# Nanobody replacements at the interface with a DUF4286 protein

The target is a DUF4286 domain-containing protein from Sphingobacteriaceae.

Target sequence: MLLFNVTVIVEEASAADWLSWMKEVHIPQLMETESFVSHRLLKIVDSPNEGVSYCVQFIAESEEKHQSFLALHEKQFIADIYAKYPNKLVVFSTLMEFVA

Starting nanobody sequence: EVQLVESGGGLVQPGGSLTLSCAASGFTFSTSDMAWYRQAPGKKRELVAGIQKDGYPFYMDSVKGRFTISRDNAKNSVYLQMNSLRAEDTAVYYCATITVTLDDDGDYYSIEFLWGQGTLVTVSS

A model of the two together, with the target as the first chain:
Amino acid sequence: MLLFNVTVIVEEASAADWLSWMKEVHIPQLMETESFVSHRLLKIVDSPNEGVSYCVQFIAESEEKHQSFLALHEKQFIADIYAKYPNKLVVFSTLMEFVA
Amino acid sequence: EVQLVESGGGLVQPGGSLTLSCAASGFTFSTSDMAWYRQAPGKKRELVAGIQKDGYPFYMDSVKGRFTISRDNAKNSVYLQMNSLRAEDTAVYYCATITVTLDDDGDYYSIEFLWGQGTLVTVSS
Repeated sequence: MLLFNVTVIVEEASAADWLSWMKEVHIPQLMETESFVSHRLLKIVDSPNEGVSYCVQFIAESEEKHQSFLALHEKQFIADIYAKYPNKLVVFSTLMEFVA
Repeated sequence: EVQLVESGGGLVQPGGSLTLSCAASGFTFSTSDMAWYRQAPGKKRELVAGIQKDGYPFYMDSVKGRFTISRDNAKNSVYLQMNSLRAEDTAVYYCATITVTLDDDGDYYSIEFLWGQGTLVTVSS
């Protein structure tokens, strides 16, 4: 199983709109591709950064044989965030495999 | 064990240029997104520029057209070329990434902002 973790630090003025779009549009669209079986959305408290920090986590059943496919979904998902909110946020993504 | 070491800061006149470097170790650099932040005295750290693992850059409006971020995966390094420097660019500059760790059972997630020690850039008129 894989975890696709996406951390976003968004400008305070855009945070509410970004969150609404993520919950109502962008996350549902990614889930409809059936690449992931579950997700959760978290707010990171006590961030030292200017702006608001969020984390969205997606769980995929796919193992190492789908790494290139997951990389393509990562790129498109992140590219759409930047296209929607140019110069309003930064995205850090990490793809992880469950060890145990 | 994860380390980010910034260098290249110094004193420069307005309109001058500097190149900052960040050497990374203790994690898989080629699969990590990287960023430069800066912190002026009495302010929170603010984002300056970022670079995705595939090399795609982005910039905040305050530096767009003046700064260039780049990466060299063979050297585990990220760079910030700063041109047309202004007094308001005076800050400690930090190289940054985010690490995510699972415990052995996969029950806990640790999300940490990792920063170097910083390098001071002073633009004095």

All structures and outcomes described here come from computational prediction, and none has been measured in an experiment.

## CDR3 and the contacts around target Phe92 and Ser93

Trial 1 makes the replacement Asp104Asn in the binder's CDR3, where the aspartate only grazes target Ala100. The modelled interface is essentially unchanged, and the starting design remains the current lead. The asparagine brushes target Val99 just as lightly, which suggests that the negative charge matters little at this peripheral position.

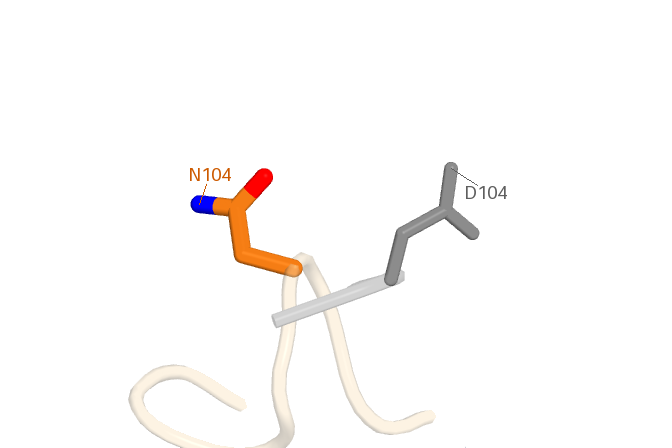
Asp104Asn is shown with the old side chain in gray and the new one in orange; target residues, blue in the close-ups, are too distant to be drawn here. Here and below, any dashes link polar atoms that lie close in one sampled model; the text follows the consensus of the predictions, so the two can differ.

Trial 2 combines Ala35Met in CDR1 with Tyr109Trp in CDR3. The alanine rests against target Phe92, and the tyrosine lies against target Leu3, Arg40 and Gln57. The pair is computed to be strongly unfavorable and is dropped. The binder can no longer be placed reliably, so its new contacts are unknown. Both replacements add bulk at occupied sites, making crowding plausible, but neither can be blamed individually.

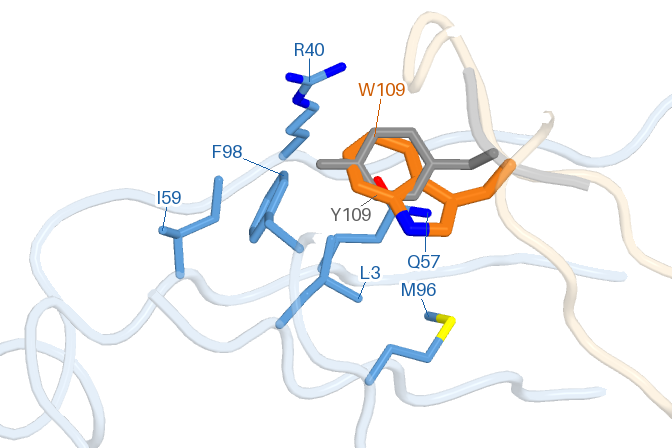
Tyr109Trp is shown with target Leu3, Arg40, Gln57, Ile59, Met96 and Phe98.

Trial 3 introduces Lys53Met in CDR2, where the lysine hydrogen bonds to target Ser93, including its backbone. The computed effect is neutral, and the lysine stays. Methionine lies against Ser93 without these bonds, while binder Asp33 gains packing and a backbone-to-backbone hydrogen bond with the same serine. The new contacts may offset those lost.

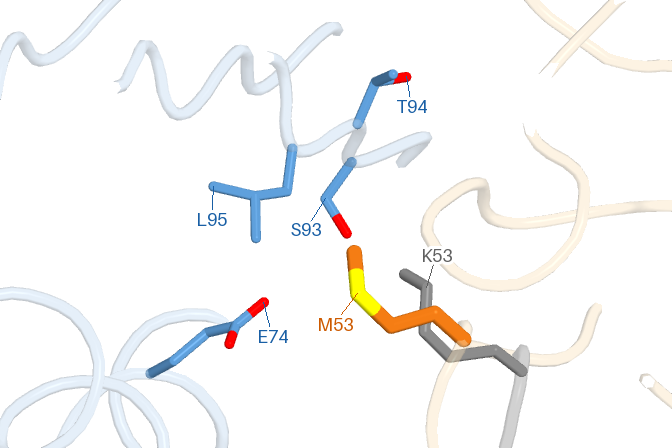
Lys53Met is shown with target Glu74, Ser93, Thr94 and Leu95.

Trial 4 reverses a charge in CDR1 with Asp33Arg. The aspartate sits against target Phe92 and hydrogen bonds to the backbone and side chain of target Ser93. The modelled interface deteriorates sharply, and the replacement is rejected. No dependable arrangement of the complex emerges. A long, positive side chain probably cannot fit where a short carboxylate accepts hydrogen bonds from the target strand.

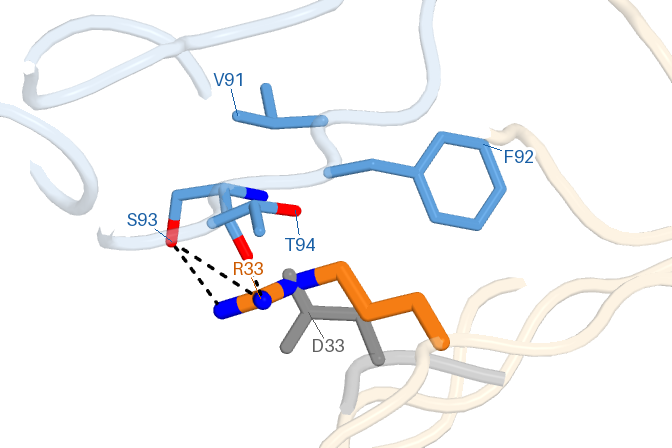
Asp33Arg is shown with target Val91, Phe92, Ser93 and Thr94.

## CDR3 near target Arg40 and Phe98

Trial 5 removes a hydroxyl group with Tyr109Phe, at the CDR3 ring that contacts target Leu3, Arg40 and Gln57. The replacement is computed to be favorable, and this variant becomes the current lead. Phenylalanine keeps Arg40 and Gln57 but exchanges Leu3 for target Leu42. The tyrosine shows no hydrogen bond to the target, so a less polar ring may settle against the leucine at little cost.

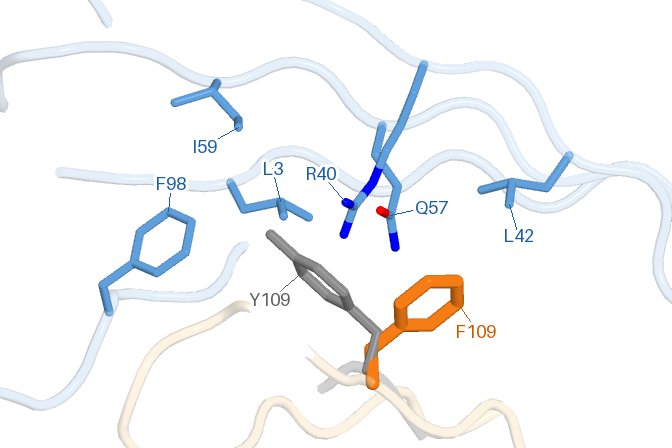
Tyr109Phe is shown with target Leu3, Arg40, Leu42, Gln57, Ile59 and Phe98.

Trial 6 tests Asp104Ser, at an aspartate that lightly touches target Val99 and Ala100 in the current lead. The modelled interface holds steady, and the serine is not kept. It makes firmer contact with Ala100, but packing against the very end of the target chain appears to add little.

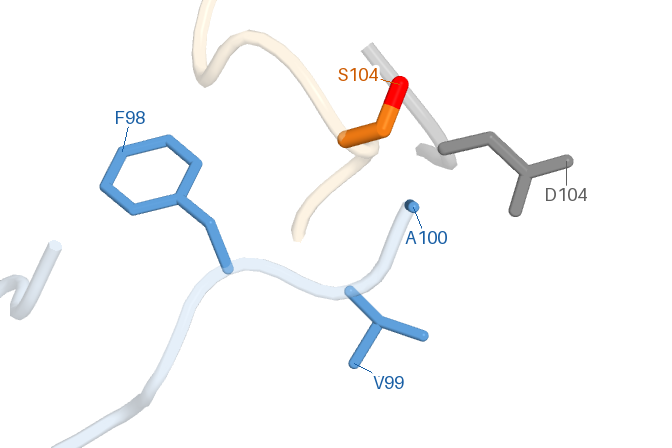
Asp104Ser is shown with target Phe98, Val99 and Ala100.

Trial 7 places Leu102Arg in CDR3, where the leucine meets a hydrophobic patch formed by target Leu3, Met96 and Phe98. The replacement is computed to be unfavorable and is discarded. Arginine retains only Phe98, and binder Phe109 loses its contact with target Arg40. A long, charged side chain is probably a poor match for this nonpolar patch.

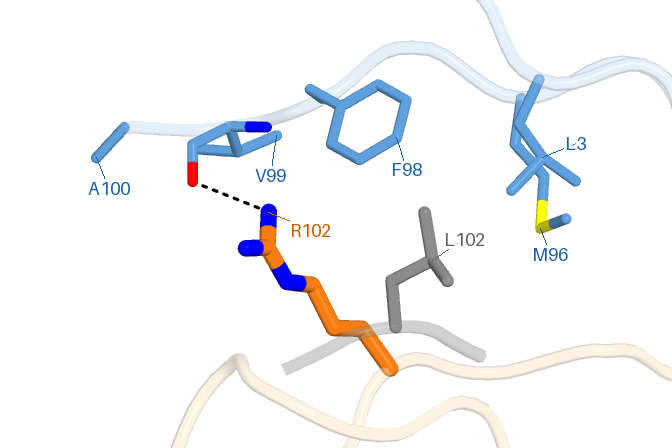
Leu102Arg is shown with target Leu3, Met96, Phe98, Val99 and Ala100.

Trial 8 adds a side chain to CDR3 with Gly106Leu, at a glycine in marginal contact with target Arg40 and Phe98. The computed outcome is neutral, so the current lead stands. Leucine finds no consistent partner on the target, and binder Asp61 loses its packing against target Asn87. The added hydrophobic surface seems to go unused.

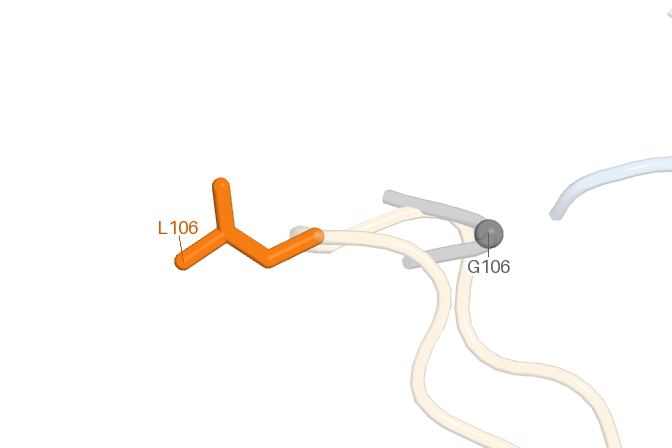
Gly106Leu is shown with the previous binder superimposed on the new pose and no target residue near enough to draw.

Trial 9 makes Leu102Phe, again at the leucine that lies on target Leu3, Met96 and Phe98. The modelled interface deteriorates, and leucine is retained. The ring contacts Leu3 and Met96 but loses Phe98. Together with the arginine result, this suggests that the site has limited room for a larger side chain, even a hydrophobic one.

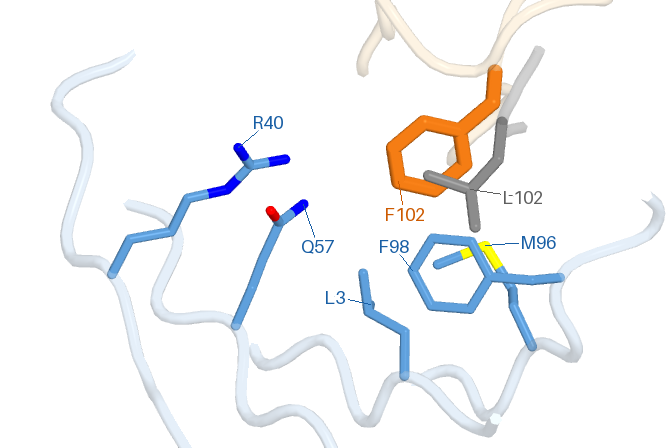
Leu102Phe is shown with target Leu3, Arg40, Gln57, Met96 and Phe98.

Trial 10 introduces Gly106Glu at the glycine that skims target Arg40 and Phe98. The modelled interface is about the same, and the glycine stays. Glutamate rests against Phe98 but forms no salt bridge with Arg40, which may be why its charge brings no benefit.

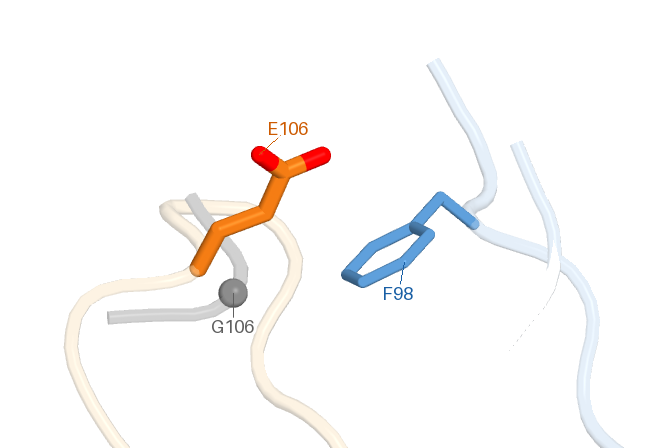
Gly106Glu is shown with target Phe98.

## CDR contacts across the target's strands, loops and helical surface

Trial 11 pairs Tyr59Arg in CDR2 with Phe113Met in CDR3. The tyrosine only brushes target Asn87, while the phenylalanine contacts target Ile9, Asn49 and Phe92. The combination is computed to be neutral and is not carried forward. Arginine remains at the fringe of Asn87, methionine keeps only Ile9, and binder Lys44 gains contact with Asn49. Both positions may be tolerant, although opposing effects could also cancel.

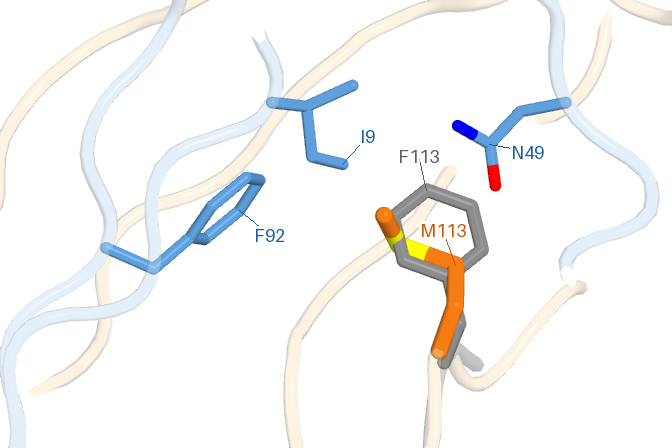
Phe113Met is shown with target Ile9, Asn49 and Phe92.

Trial 12 combines Asp33Ile with Asp104Pro. Binder Asp33 lies against target Phe92 and hydrogen bonds to target Ser93, whereas binder Asp104 just reaches target Val99 and Ala100. The modelled interface deteriorates severely, and both replacements are dropped. The binder's placement becomes too uncertain to assign contacts. Isoleucine removes a hydrogen-bonding group and proline restricts the CDR3 backbone, but this trial alone cannot separate their effects.

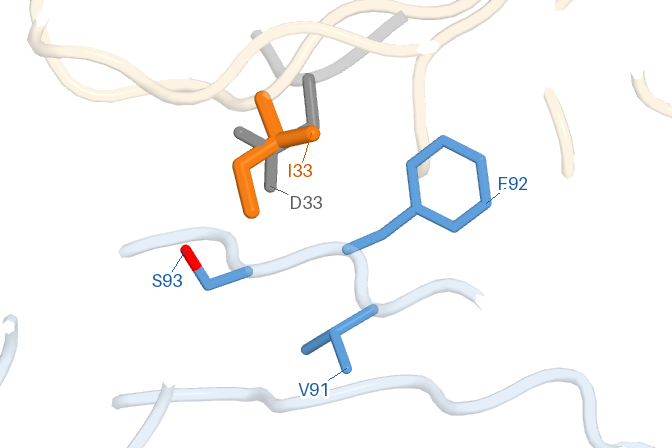
Asp33Ile is shown with target Val91, Phe92 and Ser93.

Trial 13 makes Phe58Met in CDR2, where the ring contacts Tyr82 on a target helix and Val90 on a target strand. The modelled interface improves, and the variant, which also carries Phe109, becomes the current lead. Methionine keeps Tyr82 and gives up Val90. Elsewhere, target Asn49 gains contact with binder Lys44 and loses it with binder Phe113. A flexible nonpolar side chain may let the binder seat more comfortably, though the contacts alone do not explain the gain.

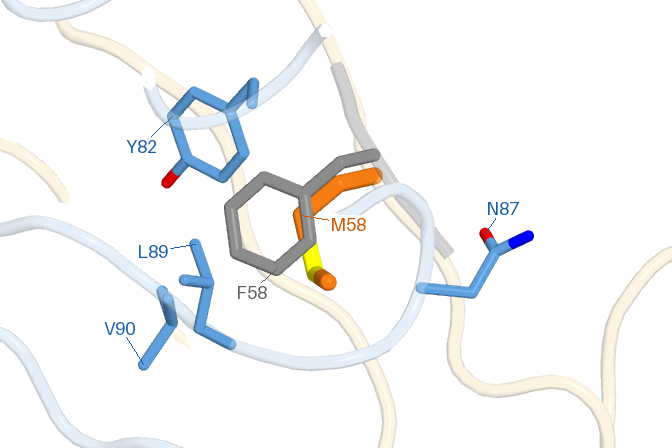
Phe58Met is shown with target Tyr82, Asn87, Leu89 and Val90.

Trial 14 tests Asp105Arg in CDR3, at an aspartate that scarcely reaches target Phe98. The computed effect is negligible, and the current lead is unchanged. Arginine makes no persistent contact with the target, so the charge reversal is probably tolerated because the side chain faces solvent.

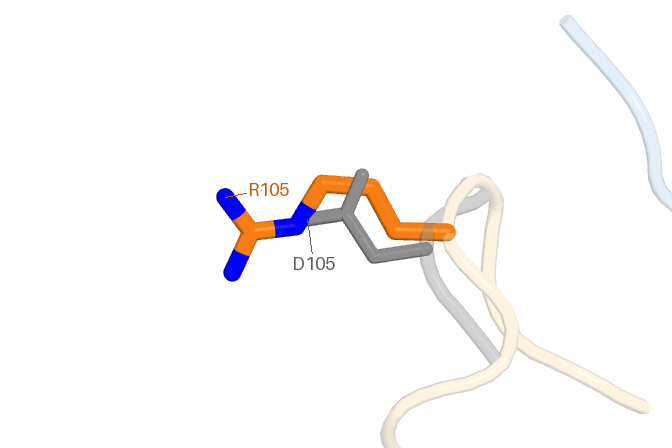
Asp105Arg is shown with no target residue near enough to draw.

Trial 15 introduces Asp104Ile, where the aspartate now grazes target Phe98, Val99 and Ala100. The modelled interface neither improves nor deteriorates, and the replacement is set aside. Isoleucine has no stable target partner, and binder Lys44 loses its packing against target Asn49. With asparagine, serine and isoleucine all neutral, binder position 104 appears to contribute little.

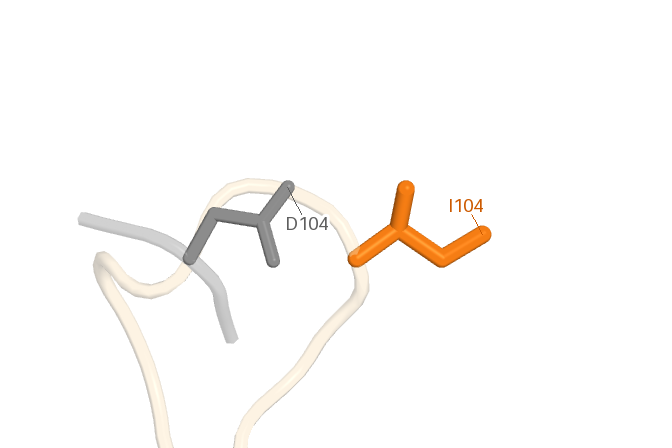
Asp104Ile is shown with the previous binder superimposed on the new pose and no target residue within drawing range.

Trial 16 makes Asp33Ile alone. In the current lead, the aspartate contacts target Phe92 and hydrogen bonds to the backbone of target Ser93. The replacement is computed to be strongly unfavorable and is rejected. The prediction again fails to settle on a binding geometry, so the isoleucine could account for the result of trial 12 without the proline. Neither isoleucine nor arginine can accept hydrogen bonds as a carboxylate does, which points to the Ser93 interaction as a likely anchor.

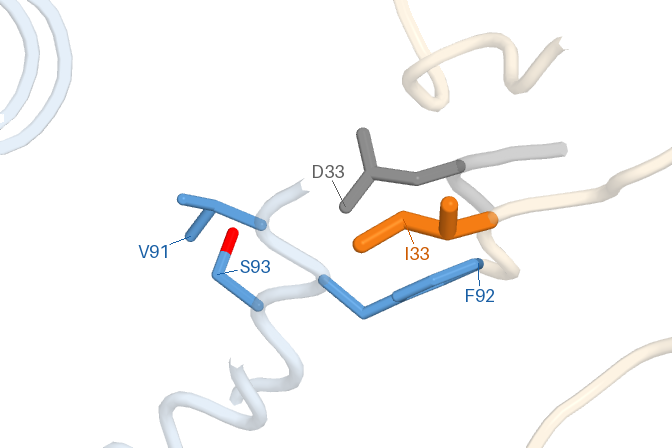
Asp33Ile is shown beside target Val91, Phe92 and Ser93.

Trial 17 places Asp54Tyr in CDR2, where the aspartate forms a salt bridge with Lys75 on a target helix. The outcome is computed to be neutral, and the aspartate stays. Tyrosine lies against the same lysine, and this packing may compensate for the lost charge pair.

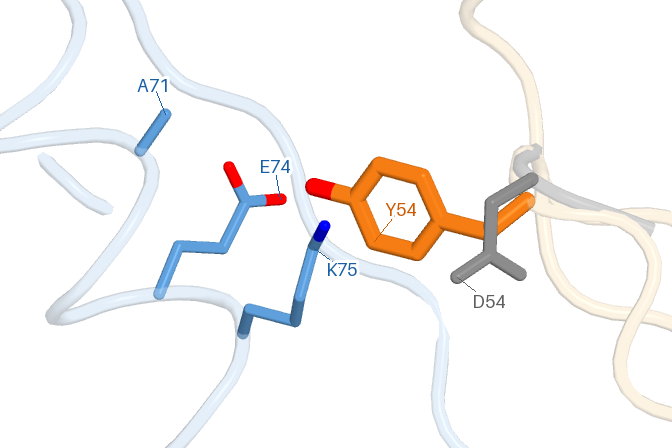
Asp54Tyr is shown with target Ala71, Glu74 and Lys75.

Trial 18 shortens a CDR3 side chain with Leu102Val, at a leucine that now touches target Leu3 and Phe98. The modelled interface is effectively unchanged, and valine is not adopted. It makes no lasting contact with the target, so the leucine's packing seems dispensable in the current lead. The penalties for arginine and phenylalanine therefore more likely reflect poorly accommodated bulk than lost contacts.

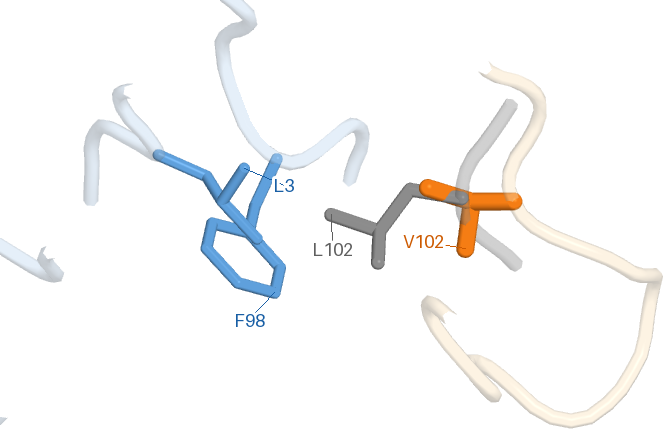
Leu102Val is shown with target Leu3 and Phe98.

Trial 19 combines Tyr59Ser in CDR2 with Phe113Tyr in CDR3. Binder Tyr59 lightly touches target Asn87, and binder Phe113 rests on target Ile9. The pair is computed to be favorable, and both replacements enter the current lead. Ser59 makes a backbone hydrogen bond with Asn87, while Tyr113 lies against target Pro48 instead of Ile9.

Other contacts shift as well. Binder Leu47 takes up target Ile9, binder Tyr56 meets target Tyr82, and binder Lys44 hydrogen bonds to the backbone of target Asn49. Binder Ile98 loses target Thr7, and binder Phe109 loses target Arg40. The smaller serine may let CDR2 approach the Asn87 loop, and aromatic rings often pack well on proline, but neither replacement is tested alone and the credit belongs to the pair.

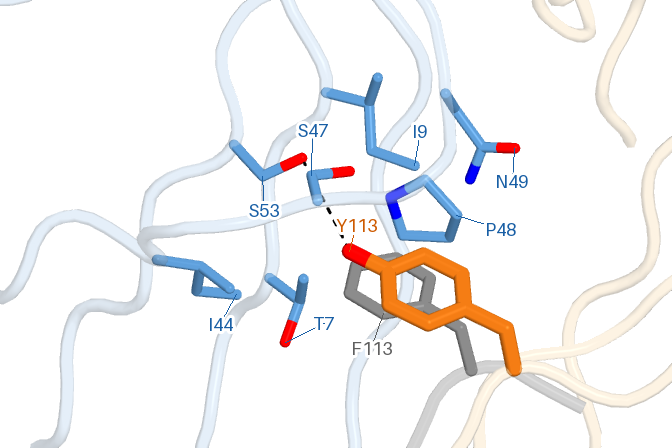
Phe113Tyr is shown with target Thr7, Ile9, Ile44, Ser47, Pro48, Asn49 and Ser53.

## The interface as a whole

The best design in the series carries Phe58Met, Tyr59Ser, Tyr109Phe and Phe113Tyr. Its modelled interface is greatly improved over that of the starting design and is predicted with confidence.

Final nanobody sequence: EVQLVESGGGLVQPGGSLTLSCAASGFTFSTSDMAWYRQAPGKKRELVAGIQKDGYPMSMDSVKGRFTISRDNAKNSVYLQMNSLRAEDTAVYYCATITVTLDDDGDYFSIEYLWGQGTLVTVSS

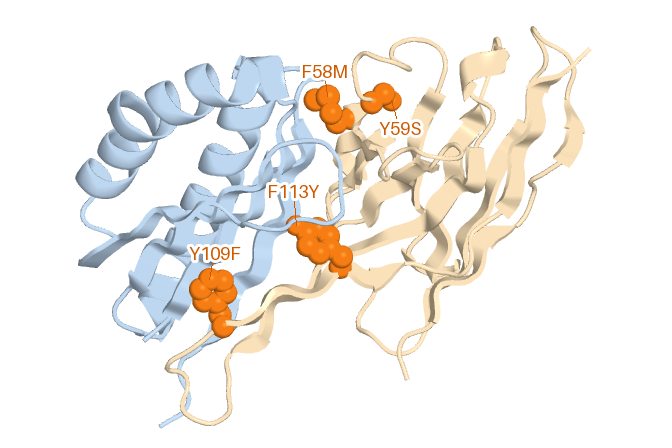
The final complex is shown with the target in pale blue, the binder in pale orange and the side chains that differ from the start as orange spheres.

The predictions favor a binder that engages the target strand bearing Phe92 and Ser93. The clearest preference is for aspartate at binder position 33, which lies against Phe92 and hydrogen bonds to the Ser93 backbone. Binder Ala35 and Ile98 also cover Phe92. Further across the target surface, binder Val100 meets target Asn5 and Met96, and binder Ile111 meets target Ile44 and Cys55, although positions 98, 100 and 111 are not varied.

Around this core, the predictions favor phenylalanine over tyrosine at binder position 109, against target Leu42, and methionine over phenylalanine at 58, against target Tyr82. They also favor a small serine at 59 together with tyrosine at 113, facing the target loops at Asn87 and Pro48. Untested framework residues extend the contact with both loops: binder Tyr37, Lys44, Arg45 and Trp115 line target Ser47 to Glu50, and binder Asp61 forms a salt bridge with target Lys88.

The replacements tried singly at binder positions 53, 54 and 104 to 106 make little computed difference, and position 102 accepts either leucine or valine. The predictions argue against arginine or phenylalanine at 102 and, more strongly, against arginine or isoleucine at 33 and the combination of methionine at 35 with tryptophan at 109.